Mutating a minibinder against a Gluconacetobacter nucleoid-associated protein

Our starting design is a three-helix minibinder of 70 residues. Mainly through its first two helices, it sits against the nucleoid-associated protein GDI3467/Gdia_2910 from Gluconacetobacter diazotrophicus. All structures and binding effects here are computed, not measured.

Target: MKNLAGLMKQATQMQARMEEMQSKLEGMTIEGSAGAGMVHVTLNGKGDMKAVKIDPKLADPAEMEMLQDLIVAACADARKLLDERASEEMKKVTGGMNLPAGLKFPF

Starting design: SKYELIIRLFKLAQELLRELEESKLSEEEREEIISDIEYVFKSVAELDEEGVRRAIDRLEEYKEIVRSSS

In silico complex, binder last:
Amino acid sequence: MKNLAGLMKQATQMQARMEEMQSKLEGMTIEGSAGAGMVHVTLNGKGDMKAVKIDPKLADPAEMEMLQDLIVAACADARKLLDERASEEMKKVTGGMNLPAGLKFPF
Amino acid sequence: SKYELIIRLFKLAQELLRELEESKLSEEEREEIISDIEYVFKSVAELDEEGVRRAIDRLEEYKEIVRSSS
């Protein structure tokens, strides 16, 4: 049985590294903002929204459309920053793996 | 998220490898499964979320094949 024991060891090591990465990300907070800081959104590393801070100027009914737009924008900013941090951590986890040349992905 | 799916993928691969070790499958069937697992390990960093989902589905199918052969 070629490579079975090596693959089991590799799977165990990768599982531990991914769990460590997930734990690290769960402890992170990511803050996005929009409207020159009028809206701030805080996500944790899993992407759960933990807080929203809104400038009281936007609590006016006349500002409702702007408030809605800025919340969407602040969430997008926070998501972008989260994706960047997660990508950096993933590179650390997978940085020792090699891809075979000419690999075909059947699924 | 993609990363939660990748954690699930490695857990499935670990389970499948363990079950494969004790299976009654032919040498050819075992080597096909091992080859696909090796490919998954080597390619995971390049997969998008849909690719990770497809890899999970394939390993789940193999797991059923292994269980049915026992």
């Amino acid at each position: 049985m070629k490579n079975l024991a090596g693959l089991m060891k590799q799977a165990t090591q990768m599982q531990a590294r991914m769990e460590e990465m997930q734990s690290k990300l769960e402890g992170m907070t990511i803050e996005g903002s929009a409207g020159a800081g009028m809206v701030h959104v805080t996500l944790n590393g899993k992407g759960d929204m933990k807080a929203v801070k809104i400038d009281p100027k936007l609590a006016d009914p006349a500002e409702m459309e702007m408030l809605q737009d800025l919340i969407v924008a602040a969430c997008a900013d926070a998501r972008k920053l989260l994706d960047e941090r997660a990508s950096e951590e993933m590179k650390k986890v997978t940085g020792g793996m090699n891809l075979p040349a000419g690999l075909k992905f059947p699924f | 998220s993609k990363y939660e799916l990748i954690i699930r993928l490695f857990k499935l691969a670990q389970e499948l490898l363990r079950e494969l070790e004790e299976s009654k499958l032919s040498e050819e069937e075992r080597e096909e499964i091992i080859s696909d697992i090796e490919y998954v390990f080597k390619s995971v960093a390049e997969l998008d979320e849909e690719g990770v989902r497809r890899a999970i589905d394939r390993l789940e199918e193999y797991k059923e094949i292994v269980r049915s052969s026992s």

Binder helix 1 follows the target's helical stretch from L4 to Q22. Helix 2 meets that stretch too, along with the target's tail from L99 to F107, while helix 3 touches target F107. Every mutation is in the binder and is made on the best design so far.

Does E38S reduce the binder's affinity for the target?

Prediction: Yes, it probably does. Binder E38, in helix 2, rests against target L7, and serine may be too short to do the same. The mutant cannot be placed reliably, so its contacts are unknown. We keep the starting design.

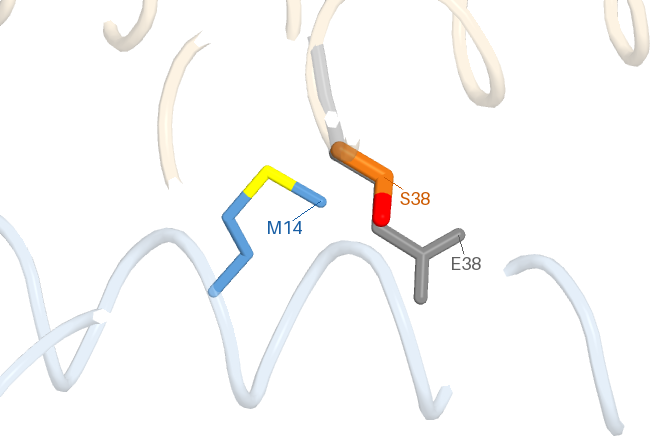
E38S near target M14, with the old binder laid onto the new pose, the old side chain gray, the new orange and the target blue. Throughout, dashed lines are the polar contacts of just the one model drawn; only those that persist from model to model count as bonds in the text.

Do K2R, A13V and K42N make this binder stickier?

Prediction: Yes, stickier. In helix 1, two previously idle positions now brush the target, R2 at target M90 and V13 at target A11. In helix 2, residue 42 trades target P100 for L99. Valine may fill space beside the small alanine, but we cannot separate the three contributions. All are carried forward.

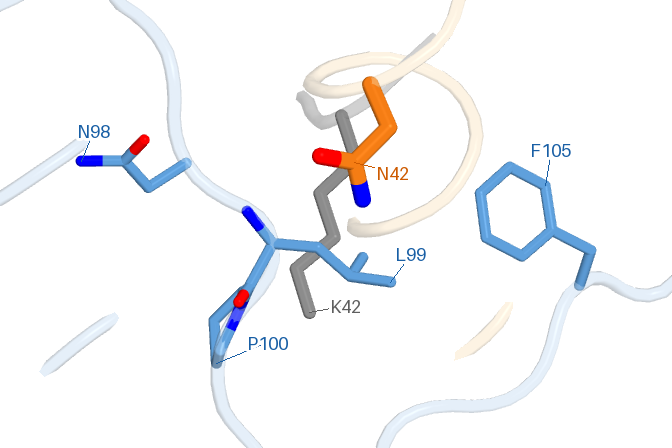
K42N beside target N98, L99, P100 and F105.

Do L20W, E21M and I34Y compromise binding relative to the best design so far?

Prediction: No, the mutant roughly matches it. Binder W20 newly reaches target L4, which M21 touches as the glutamate did. Binder Y34 keeps target L7 and adds K2. The pose shifts, however, and binder E38 loses target L7, so gains and losses may cancel. We set these aside.

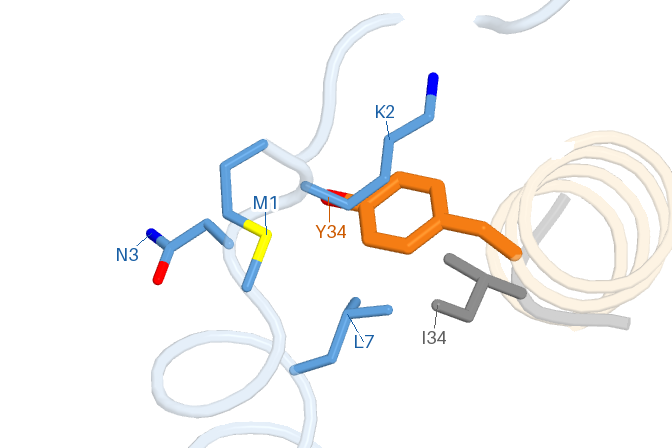
I34Y with target M1, K2, N3 and L7.

Do L17I, E21W and E27K reduce affinity?

Prediction: No, they leave it about as is. In helix 1, residue 17 keeps target L7 and M8 but gives up L4, while residue 21 spreads from target L4 onto A5 and M8. Binder position 27 makes no lasting contact either way. Hydrophobic coverage seems merely redistributed, and nothing is kept.

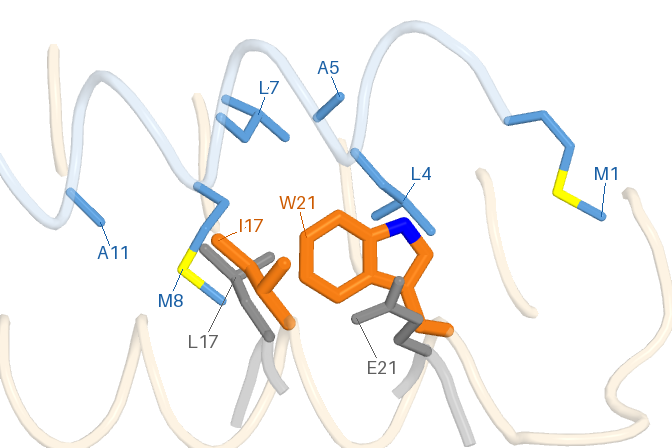
L17I and E21W among target L4, A5, L7 and M8.

Do I6V, L17W and E38M make the binder stickier?

Prediction: No, about equally sticky. The shorter binder V6 keeps target M90 but loses M18. In a shifted pose, binder W17 leaves target L4 and L7 for A11, M14 and Q15, retaining M8, and binder M38 leaves target L7 for Q10, A11 and M14. The larger hydrophobes apparently just find a different seat, so we pass over them.

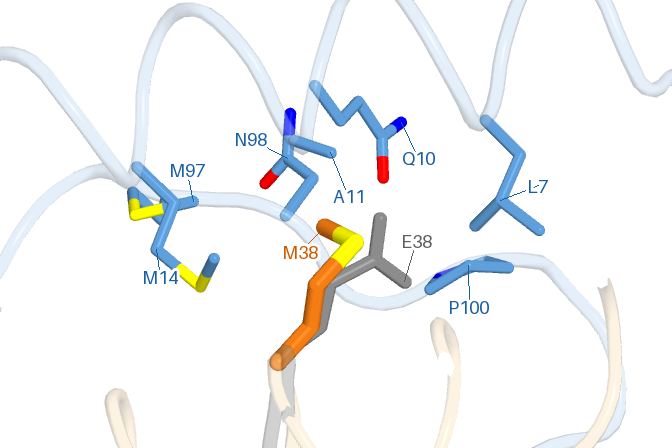
E38M near target L7, Q10, A11 and M14, with the old binder laid onto the new pose.

Do F10Y, L17N and A45E compromise binding?

Prediction: Yes, severely. Beforehand, binder F10 lies against target M14 and M18, binder L17 covers target L4, L7 and M8, and binder A45 grazes target T94. The mutant has no trustworthy placement. Burying polar groups on these largely greasy surfaces is plausibly costly, though no single mutation can be blamed. We discard them.

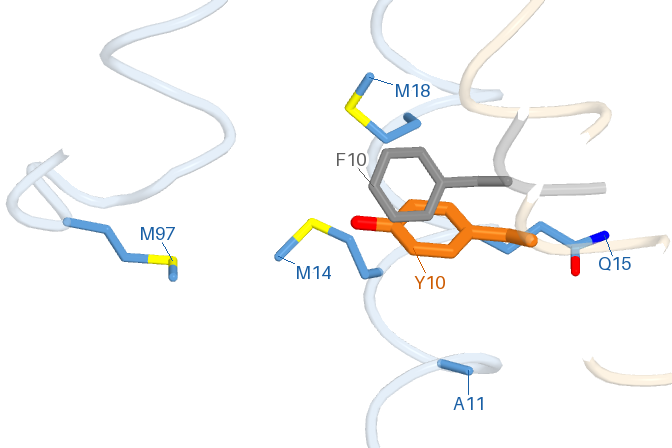
F10Y with target A11, M14, Q15, M18 and M97.

Do I34F, S35D and E46F reduce affinity?

Prediction: No, they raise it. All lie in helix 2. Where isoleucine met target L7, binder F34 also reaches target M1, N3 and L4. Binder F46 replaces an unengaged glutamate and settles against target M97, N98 and L99, while position 35 remains free. Aromatic packing at two separate patches is a likely explanation, and all three mutations go forward.

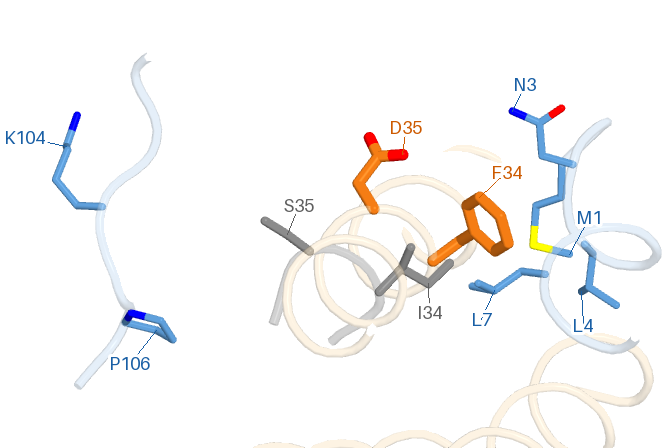
I34F and S35D with target M1, N3, L4, L7 and K104.

Does F41T make the binder stickier?

Prediction: Yes, slightly. In helix 2, the phenylalanine spans target L7, Q10, A11, M14 and M97, whereas threonine retains only L7 and Q10. Yet binder F10 gains target A11, binder I37 gains target L7, and binder N42 forms a hydrogen bond with target Q10. Removing bulk may let these neighbours approach. We keep T41.

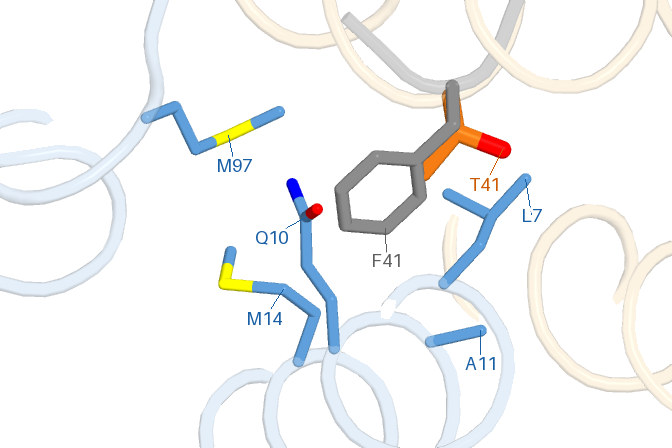
F41T facing target L7, Q10, A11, M14 and M97.

Does E4L compromise binding?

Prediction: Yes, greatly. Binder E4, in helix 1, only skims target Q22, and leucine finds no stable partner. Elsewhere, binder Y3 and F10 lose target M18, though other contacts form. The local contacts do not explain so large a drop. The glutamate stays.

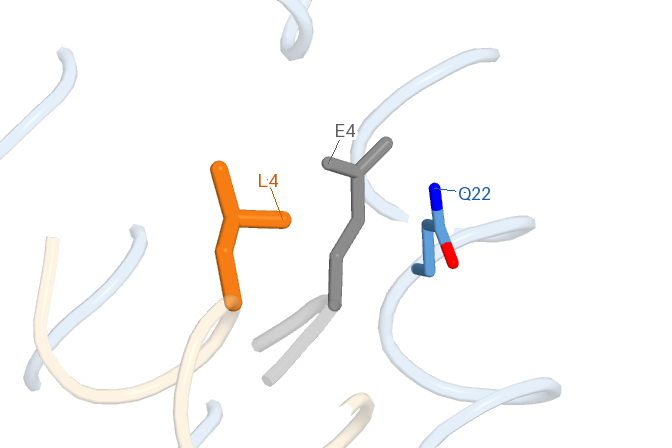
E4L near target Q22.

Do I7Y, G51H and R54M reduce affinity?

Prediction: Yes, by a lot. Binder position 7 still meets target M18 and E19. In helix 3, residue 54 still meets target F107, and H51 turns a glancing touch there into packing and a hydrogen bond to its backbone. Binder Y3 loses target M18 and M90, perhaps displaced by the bulkier Y7, but the cause is unclear. None is kept.

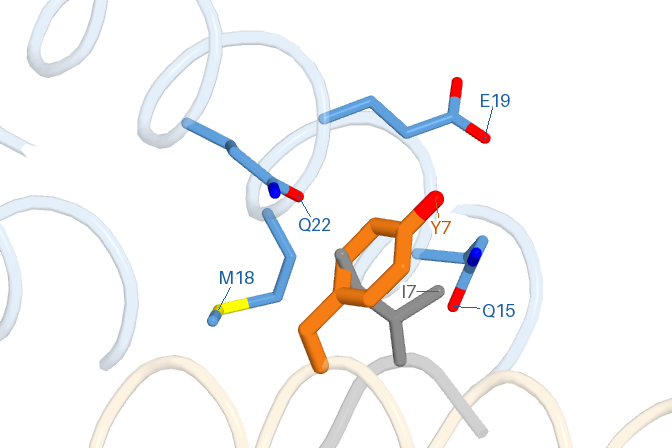
I7Y beside target Q15, M18, E19 and Q22.

Do E31D, A45V and K63I make the binder stickier?

Prediction: Yes, a little. In helix 2, residue 31 moves from grazing target M1 to resting on K2, and V45 adds target M90 to alanine's partners, T94 and M97. Binder position 63 stays off the interface. Valine may fit that methionine-rich patch more fully, although it is not tested alone. We adopt all three.

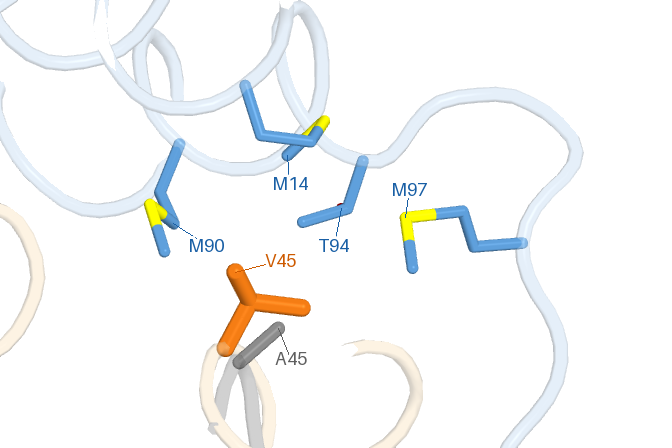
A45V among target M14, M90, T94 and M97.

Do S43T, F46S and E60F compromise binding?

Prediction: No, it stays about level. Binder position 43 loses its faint contact with the target's tail, and position 60 remains uninvolved. Binder S46 gives up the ring's packing on target M97 to L99, but its backbone hydrogen-bonds to that of target G102 and L103, which may compensate. The best design so far stands.

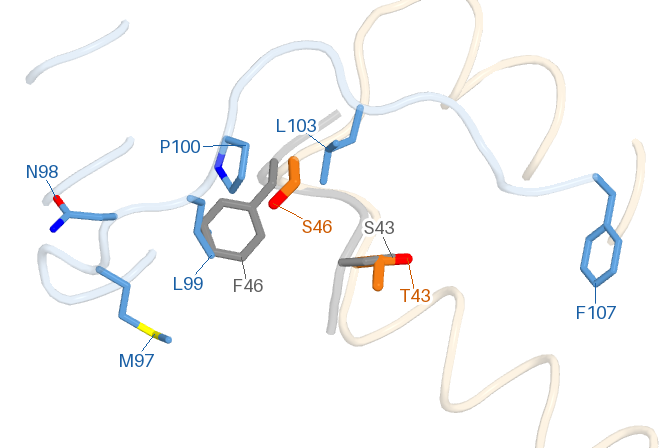
F46S and S43T with target M97, N98, L99, P100 and L103.

Do Y3N, V45L and F46G reduce affinity?

Prediction: No, it is much the same. Binder N3 keeps target M18 and M21, trading A86 and M90 for a hydrogen bond to Q22. Binder L45 leaves valine's patch for target L99, and binder G46 swaps ring packing for a backbone hydrogen bond with target L103. New polar contacts may again offset lost packing. We carry none forward.

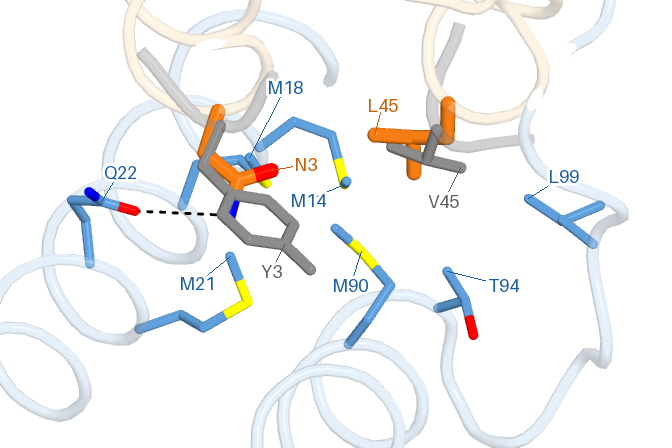
Y3N and V45L with target M18, M21, Q22, M90, T94 and L99.

Do F10Y, Y39E and V45P make the binder stickier?

Prediction: No, probably less sticky. Binder Y10 preserves phenylalanine's contacts. Binder E39 loses tyrosine's packing on target P100, L103 and K104 and its hydrogen bonds to the tail's backbone, merely brushing P106 and F107. Binder P45 loses target M90 and may strain helix 2. Either loss could matter, and we leave this mutant behind.

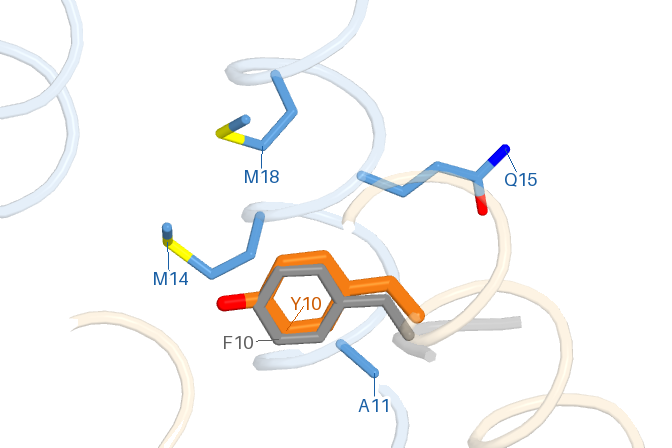
F10Y against target A11, M14, Q15 and M18.

The overall best design therefore carries K2R, A13V, E31D, I34F, S35D, F41T, K42N, A45V, E46F and K63I. It is predicted to bind far better than the start, with moderate confidence in its modelled interface.

Final design: SRYELIIRLFKLVQELLRELEESKLSEEERDEIFDDIEYVTNSVVFLDEEGVRRAIDRLEEYIEIVRSSS

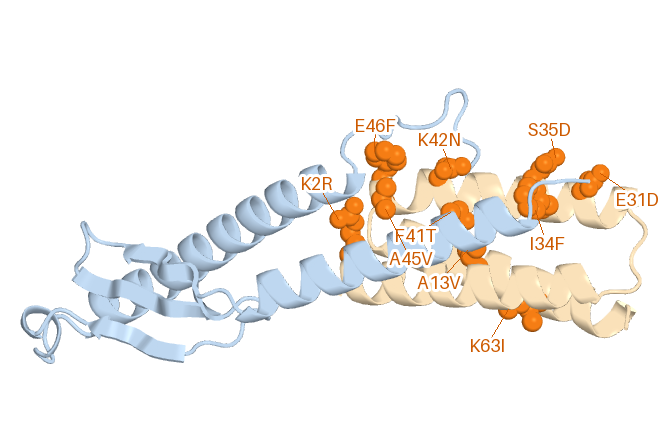
The whole final complex, with the target pale blue, the binder pale orange and side chains that differ from the start as orange spheres.

So what does this target want? The predictions favor a hydrophobic face on helix 1, with binder Y3, I7, F10, V13 and L17 following the target from L4 to M21, and binder Q14 hydrogen-bonding to target T12 and Q15. On helix 2, they favor phenylalanine at 34 against the target's N-terminus, tyrosine at 39 along its tail, a compact threonine at 41, asparagine at 42 beside target Q10, and a modest hydrophobe at 45 against target M90, T94 and M97. Binder position 46 suits phenylalanine, though small residues making backbone hydrogen bonds appear tolerated. Binder V40, L47 and R54 surround target F107.

The predictions argue against leucine in place of binder E4 and, less firmly, serine at 38. They also disfavor making binder positions 10, 17 and 45 polar together, combining I7Y, G51H and R54M, and probably combining F10Y, Y39E and V45P. Most of these preferences come from grouped mutations, and extra bulk or extra contacts do not reliably improve predicted binding.